Engineer: The target is UPF0225 protein AA310_02710, possibly just one domain of it: MEITADSPCPCRALDADQASYAQCCQPFHEHRASGQVLPATAEQLMRSRYSAFVLGLADYLLQSWHETTRPAELLLDEDLHWEGLDIVKTRSGGAQASRGVVEFTAHYSQDGQRGSQHEVSTFVRENGAWFYLDALY
The starting minibinder, 70 residues long, is: MLEELEEFQRRHLKRFFGAYPRAESIYRKMKESGNPEAYLEELKKYLRKFASKQREPDRKVVEDFLESLD

The predicted pose of the binder on its target:
């Protein structure tokens, strides 16, 4: 995947606002581990995880996954190509919240066929950091 | 068989963003071919690899499903 700081952020591909990777997810990817730059909302975390899947950033995905639901290792599929993200709805998860829900559809192609994954994901904030917890359906 | 697979992937694979698309791809081949047995080993191979990356209790959930396919 060839994404630079000036490229549109993967999580914004279908948005009217085509913020660059540098302006959107890159600070989270580079600075979460140190705690210097963290998503302020559940949606920001979700978007950063989507971009991390696009870019194959397994360490970021594991670091942002709640320890109670985190796999031992992440299995990434090289033939899976993410093509866009639609945020359908959010419930709670704002800058002052400690829990959040994000409903989204992620579009992909795999084995020459297009598909999508619709998911309602839950998030928790602990010690100032948002974590992905689980999918509801 | 196909109904159980559809339910399993919806209940247990969606939380693993890349796993659901892969399982869905195999499911589609099984459904479209009319011969799901032709793709059963591909599915088992993937699910064994997926299970090896999980912690308990998720690993056991996947391993139990694999046994049910035998």
């Amino acid at each position: 995947m060839e994404i630079t700081a000036d490229s549109p952020c993967p999580c914004r591909a279908l948005d009217a606002d085509q913020a660059s990777y540098a302006q959107c997810c890159q600070p989270f990817h580079e600075h979460r581990a140190s705690g210097q730059v963290l998503p302020a909302t559940a949606e920001q975390l979700m978007r950063s995880r989507y971009s991390a899947f696009v870019l194959g950033l397994a360490d970021y995905l594991l670091q942002s996954w709640h320890e109670t639901t985190r796999p031992a290792e992440l299995l990434l599929d090289e033939d899976l190509h993410w093509e866009g993200l639609d945020i359908v709805k959010t419930r709670s998860g704002g800058a002052q919240a400690s829990r959040g829900v994000v409903e989204f559809t992620a579009h992909y192609s795999q084995d020459g066929q297009r598909g999508s994954q619709h998911e309602v994901s839950t998030f928790v904030r602990e010690n100032g950091a948002w974590f992905y917890l689980d999918a509801l359906y | 068989m196909l109904e159980e697979l559809e339910e399993f992937q919806r209940r247990h694979l969606k939380r693993f963003f890349g796993a659901y698309p892969r399982a869905e791809s195999i499911y589609r081949k099984m459904k479209e071919s009319g011969n799901p047995e032709a793709y059963l080993e591909e599915l088992k191979k993937y699910l064994r690899k997926f299970a090896s990356k999980q912690r308990e209790p998720d690993r056991k959930v996947v391993e139990d499903f694999l046994e049910s396919l035998d």
Where does it sit?

Analyst: Mostly against the target's strands, around L80, W82, Y108, Q110, Q117 and E119, and against a loop stretch running from W65 to D79. The binder uses three regions. Its loop at K14 to F17 reaches target residues including Q117, Y132 and D134. Helix 2 contributes Y20, P21 and R22, with R22 forming salt bridges to the target's D77 and D111. Helix 3 sets Y46, K49 and F50 against the target's L75, and K53 and R55 follow near E73 and A72. Take every statement about binding here as a prediction read from modeled structures; nothing has been measured.

Engineer: Start with K53P, in helix 3. Does it cost us anything in binding?

Analyst: Yes, a large predicted loss, so the template stays. K53 makes backbone hydrogen bonds with the target's A72 and E73, plus a salt bridge with E73. With P53 the model no longer settles on a trustworthy pose, so no new contacts can be read. Proline has no backbone N-H to offer and tends to disrupt helices, which is a likely reason.

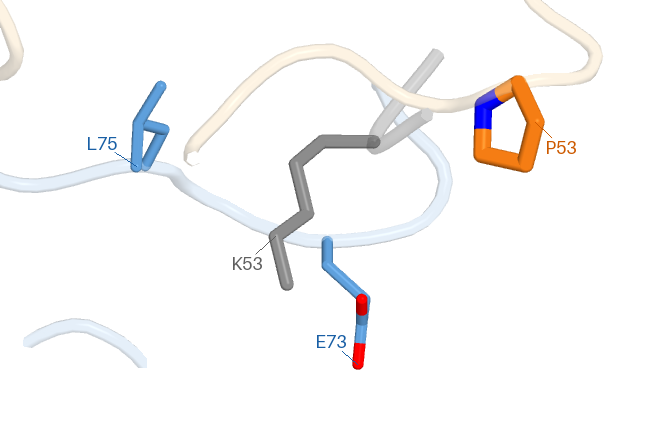
K53P, with the variant laid onto the earlier design's pose: the old side chain is gray, the new one orange, and the target's E73 and L75 are blue. Here and below, any dashes link polar atoms that lie close in one sampled model; some don't hold up in repeat predictions, and the text doesn't count them.

Engineer: Next, Y20E in helix 2. Is that variant a stronger binder than the template?

Analyst: No, it is predicted to be much weaker, and the template is unchanged. Y20 rests against the target's Q117. The E20 model gives no reliable placement to compare. The edit trades a large aromatic ring for a smaller, negatively charged side chain, which probably suits this contact poorly.

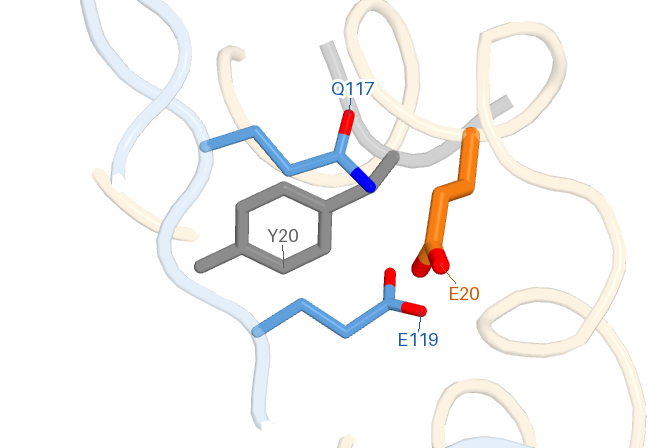
Y20E, shown with the target's Q117 and E119.

Engineer: Y46S, in helix 3. Does it raise, lower or preserve binding?

Analyst: It lowers it, by a wide predicted margin, and is not kept. Y46 covers the target's L75. Serine is small and polar, so it likely gives up most of that hydrophobic contact. The variant's pose is too uncertain to show what replaces it.

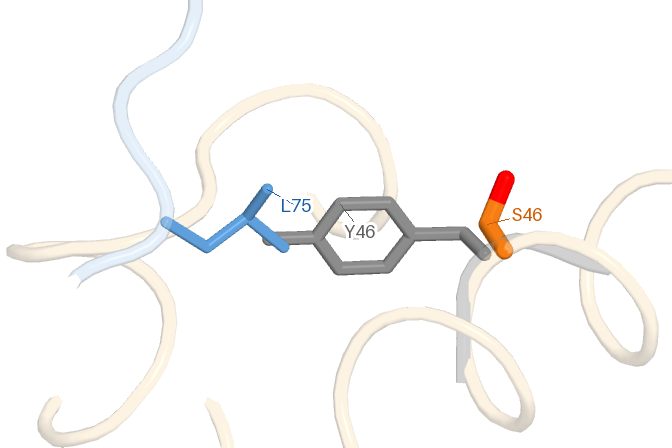
Y46S, with the variant laid onto the earlier design's pose, beside the target's L75.

Engineer: F17H, in the loop before helix 2. How does it change affinity?

Analyst: It probably raises it, and F17H becomes the new template. F17 is buried among the target's Y50, F53, W82, F104, A106 and Q117. H17 keeps only F53 from that group but gains a hydrogen bond to the target's E119. Phenylalanine's side chain cannot make such a bond, so the polar partner may outweigh the lost hydrophobic contact.

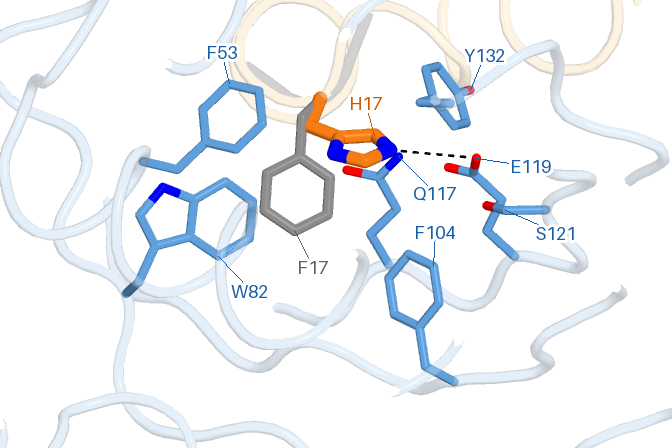
F17H, shown with the target's F53, W82, F104, Q117, E119, S121 and Y132.

Engineer: R55Q, in the loop after helix 3. Up, down or flat?

Analyst: Down, by the prediction, so the template keeps R55. That arginine's side chain hydrogen-bonds to the backbone of the target's E67 and R70 and lies against P71 and A72. Q55 retains only A72. Losing those hydrogen bonds is the likeliest reason, though R22 also loses a backbone hydrogen bond to the target's Q110.

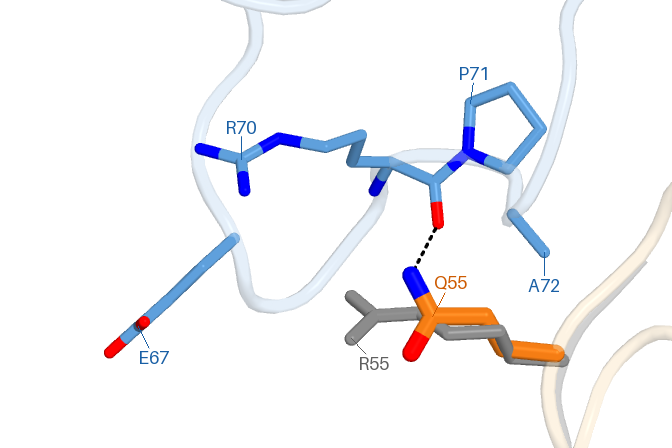
R55Q, shown with the target's E67, R70, P71 and A72.

Engineer: E24R, in helix 2. Any cost in binding?

Analyst: Yes, a large one is predicted, and the template stands. E24 only grazes the target's Y108, and the R24 model has no dependable pose. The edit reverses a charge, but with so little contact to begin with, the interface does not explain the size of the drop.

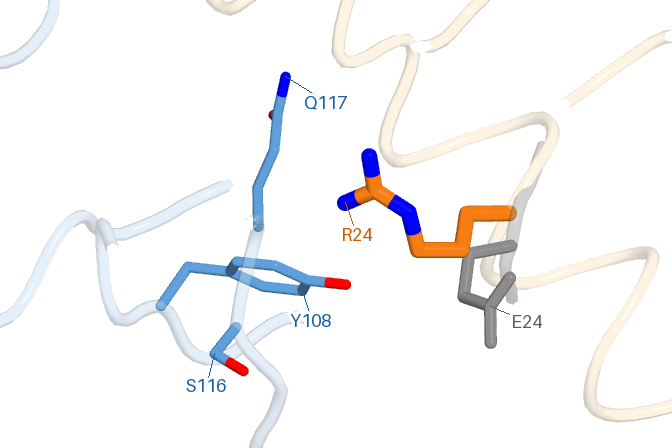
E24R, with the variant laid onto the earlier design's pose, near the target's Y108, S116 and Q117.

Engineer: Three edits together: G18S in the loop, Y20F in helix 2 and R55K after helix 3. Is this a stronger binder?

Analyst: No, a much weaker one by prediction, and none of the three is kept. G18 makes only slight contact with the target's F53 and L80, Y20 sits on Q117, and R55 holds the E67 and R70 backbone. The new pose is unreliable, and this design cannot say which edit is at fault.

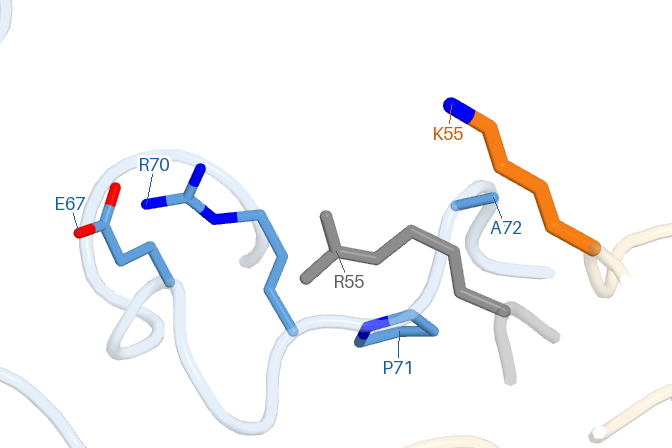
R55K from the G18S/Y20F/R55K design, shown with the target's E67, R70, P71 and A72.

Engineer: K14R/Y20F/K53V, spanning the loop, helix 2 and helix 3. Raised, lowered or preserved?

Analyst: Preserved, as far as the prediction can tell, so the template stays as it was. R14 keeps its backbone hydrogen bond to the target's Q117, loses the side-chain bond to the H118 backbone, and adds contact with E119 and A135. F20 still meets Q117. V53 gives up the salt bridge with E73 but keeps the backbone bonds to A72 and E73. Gains and losses may offset one another; the edits can't be separated.

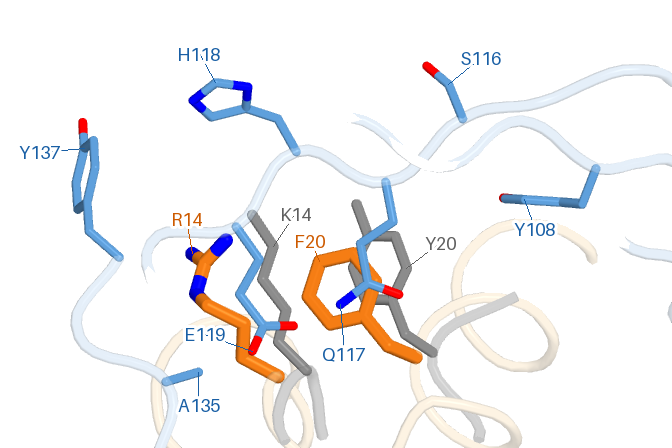
K14R and Y20F, shown with the target's Y108, S116, Q117, H118, E119, A135 and Y137.

Engineer: K14S/S25R/K53Q, at the loop, helix 2 and helix 3. How does affinity change?

Analyst: It probably falls, and by a lot, so nothing carries forward. In the template, K14 bonds to Q117 and H118, S25 hydrogen-bonds to D111, and K53 engages A72 and E73, all on the target. No credible pose emerges for the variant. An arginine near acidic D111 looks reasonable on charge alone, so the cause stays open.

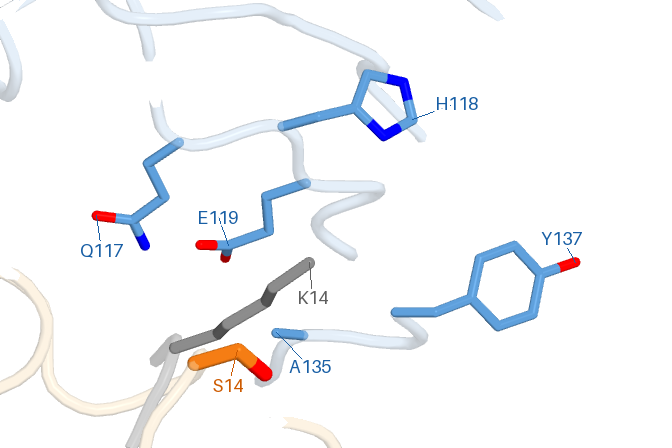
K14S from the K14S/S25R/K53Q design, laid onto the earlier design's pose, with the target's Q117, H118, E119, A135 and Y137.

Engineer: Now R55K by itself. Up, down or flat?

Analyst: Down, with a large predicted loss, and R55 remains. Lysine keeps the positive charge, yet the model loses its confident placement against the target. Without readable contacts at E67, R70, P71 or A72, there is no firm explanation. Similar charge is evidently not enough in this template.

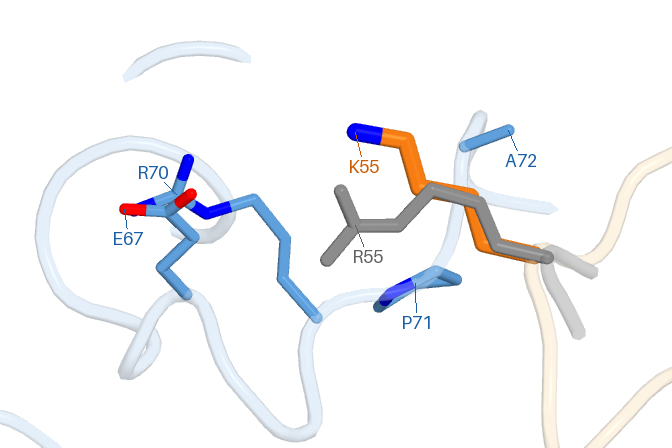
R55K alone, laid onto the earlier design's pose, with the target's E67, R70, P71 and A72.

Engineer: F16V, in the loop. Does it cost binding?

Analyst: Yes, heavily, according to the prediction, and F16 stays. F16 lies against the target's W65 and P71. Valine is smaller and has no ring, so it probably fills that site less well. The variant's own pose is too unsure to confirm it.

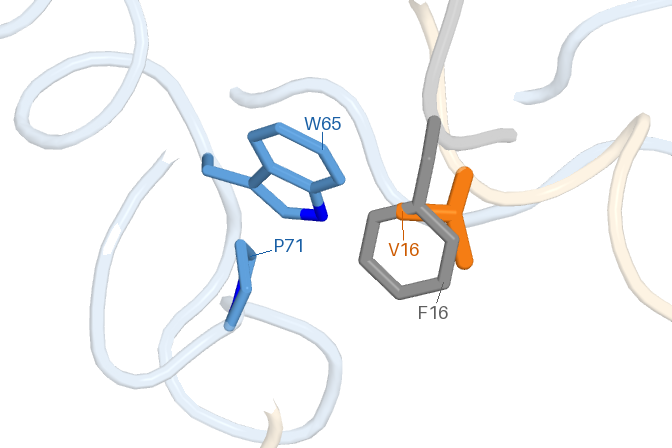
F16V, shown with the target's W65 and P71.

Engineer: R15L/P21Y/D58E, at the loop, helix 2 and helix 4. Is this stronger than the template?

Analyst: No, weaker by prediction, and the template holds. The binder settles in a different pose. R15 loses its salt bridge with the target's D134, and L15 moves to L75, L76 and D77. Y21 leaves L80, W82 and Y108 for W65, P71 and L74, while E58 gains a hydrogen bond to Y108. Losing the charge pair may contribute, but the three edits are not separable.

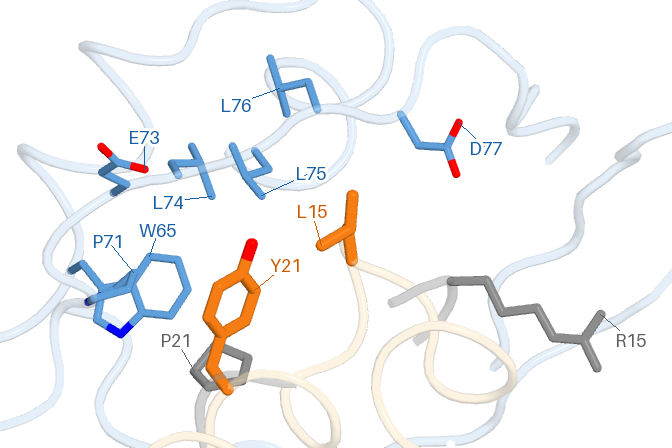
P21Y and R15L, with the old binder laid onto the new pose, near the target's W65, P71, E73, L74, L75, L76 and D77.

Engineer: F16Y/K53V/R55K, covering the loop, helix 3 and the loop after it. Does the set raise, lower or preserve binding?

Analyst: It raises it, by the prediction, and all three edits enter the template beside F17H. Y16 keeps an aromatic ring on the target's W65 and P71. V53 loses the E73 salt bridge but retains the backbone bonds to A72 and E73. K55 still touches P71 and A72, without R55's hydrogen bonds in this model. R55K fell badly alone, so its effect seems to depend on context, and no single edit can claim the gain.

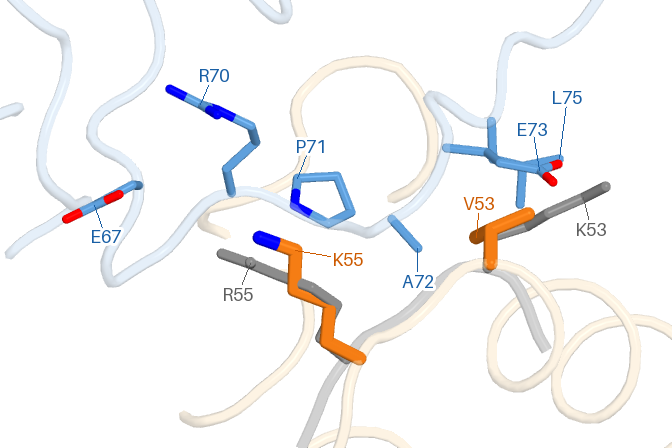
R55K and K53V from the F16Y/K53V/R55K design, shown with the target's E67, R70, P71, A72, E73 and L75.

Engineer: E24R again, now on this template. How does affinity change?

Analyst: It probably rises, and E24R joins the template. Neither E24 nor R24 makes steady contact with the target here. The one listed change is elsewhere: K14 loses its hydrogen bond to the H118 backbone, which would not explain a gain. The same edit was predicted to hurt earlier, so the background matters, for reasons the contacts don't reveal.

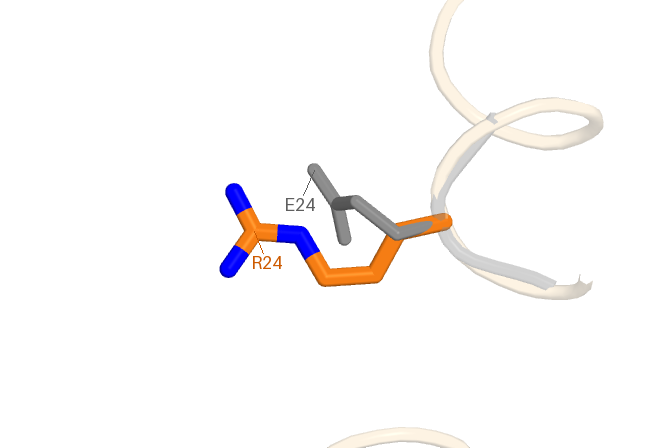
E24R on the updated template, with no target residue close enough to be drawn.

Engineer: H17F, restoring the original loop residue. Up, down or flat?

Analyst: Down, by a large predicted margin, so H17 stays. F17 recovers the target's W82, F104 and Q117 but loses the hydrogen bond to E119 and the contact with Y132. This mirrors the earlier F17H gain and supports the same inference: a polar side chain suits E119. K55 also loses its bonds to the E67 and R70 backbone in this model.

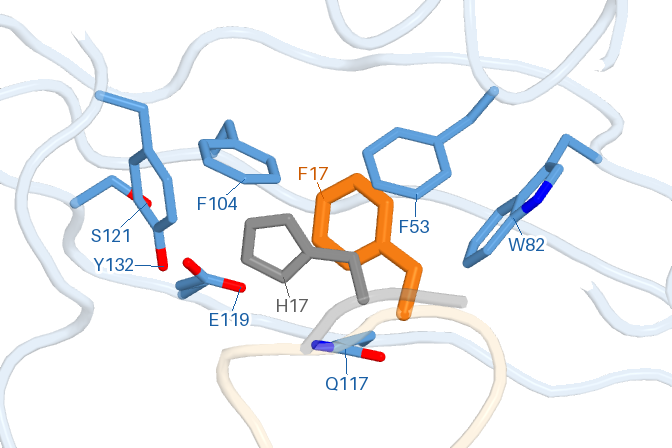
H17F, shown with the target's F53, W82, F104, Q117, E119, S121 and Y132.

Engineer: F50L, in helix 3. Any cost?

Analyst: Yes, binding is predicted to drop sharply, and F50 is retained. L50 still touches the target's L75, so that contact alone doesn't account for the result. Leucine lacks the aromatic ring, which may matter. The loop shifts as well: H17 loses E119 and Y132 as packing partners, and R15 loses its backbone bond to Y132.

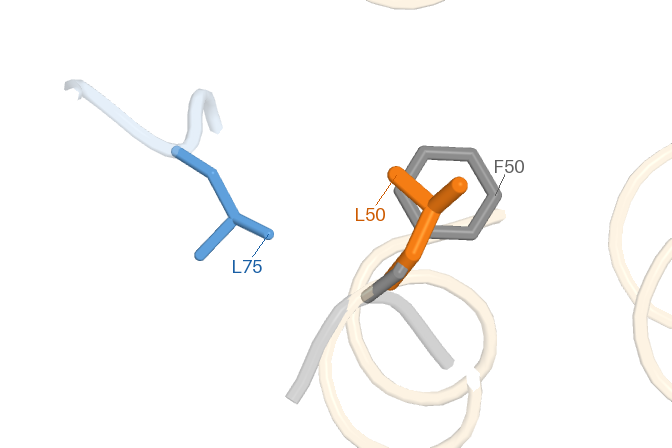
F50L, shown with the target's L75.

Engineer: H17F/Y20F/S25L, in the loop and helix 2. A stronger binder?

Analyst: No, a far weaker one by prediction, and the template is unchanged. F17 is left with a backbone hydrogen bond to the target's Q117, and its side chain no longer meets E119. F20 drops Q117 and only skims L75, while L25 rests on Q110. H17F was costly alone, so it may well contribute; the shares of the other two are unknown.

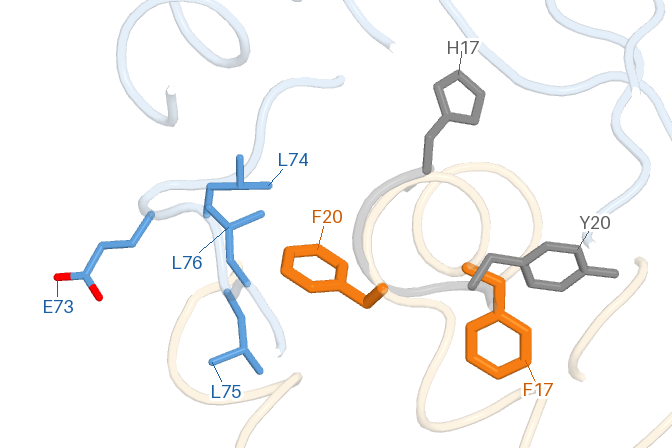
H17F and Y20F, with the old binder laid onto the new pose, near the target's E73, L74, L75 and L76.

Engineer: H17F/F50L/D58A, across the loop, helix 3 and helix 4. Raised, lowered or preserved?

Analyst: Lowered, again by a large predicted amount, so none is kept. F17 meets the target's F53 and W82 but loses E119, and L50 stays on L75. Position 58 has no steady target contact before or after. H17F and F50L were each harmful alone on this template, so the drop is unsurprising, though D58A's share is unresolved.

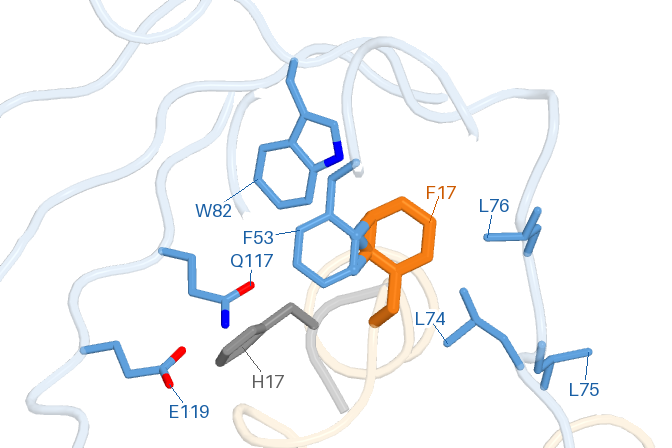
H17F from the H17F/F50L/D58A design, shown with the target's F53, L74, L75, L76, W82, Q117 and E119.

Engineer: R15S, in the loop. How does it change affinity?

Analyst: It probably lowers it, and severely, so R15 stays. S15 keeps the backbone hydrogen bond to the target's Y132 but loses the salt bridge and side-chain contact with D134. Serine is short and uncharged, so the missing charge pair is the likely reason.

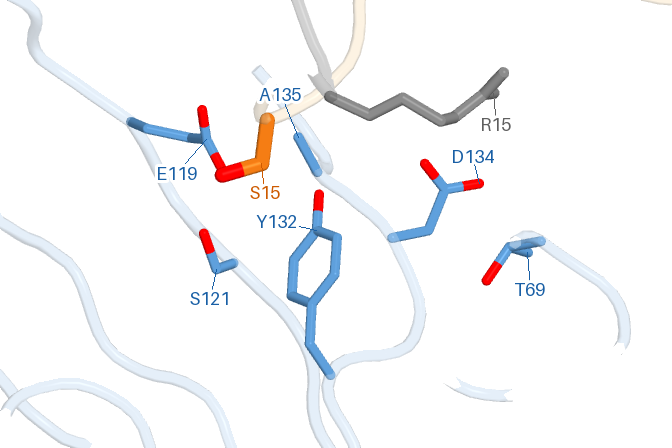
R15S, shown with the target's T69, E119, S121, Y132, D134 and A135.

Engineer: Which design stands best overall?

Analyst: The one carrying F16Y, F17H, E24R, K53V and R55K, predicted to bind far better than the start. Whether it binds in reality is unknown. Its sequence is: MLEELEEFQRRHLKRYHGAYPRARSIYRKMKESGNPEAYLEELKKYLRKFASVQKEPDRKVVEDFLESLD

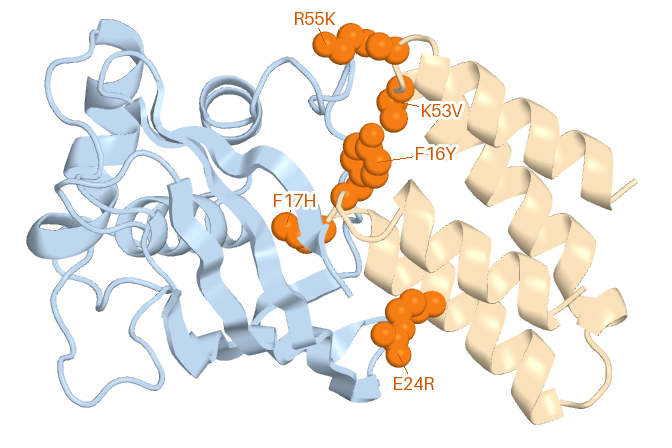
The whole final complex, target pale blue and binder pale orange, with the side chains that differ from the start as orange spheres.

Engineer: So what does this target want from a binder?

Analyst: The predictions favor a polar side chain at 17 that can hydrogen-bond to the target's E119; histidine beat phenylalanine in both directions. They favor arginine at 15 to pair with D134, and an aromatic at 16 for W65 and P71, where valine fails and tyrosine appears in a winning set. Against L75, keep the aromatics Y46 and F50.

At 20, tyrosine is the safe choice on Q117. Glutamate fails, while phenylalanine appears in one neutral set and two losing ones, so its own effect is open. At 53, the backbone bonds to A72 and E73 seem to matter more than the salt bridge: valine is accepted within sets, whereas proline should be avoided. R22's salt bridges to D77 and D111 persist in the final design, but no edit tests them.

Positions 24 and 55 call for caution. E24R and R55K each looked harmful on one template, then appeared in gains on another, R55K only alongside other edits. Retest such edits when the background changes, and avoid trading away a charge pair or an aromatic contact without a replacement.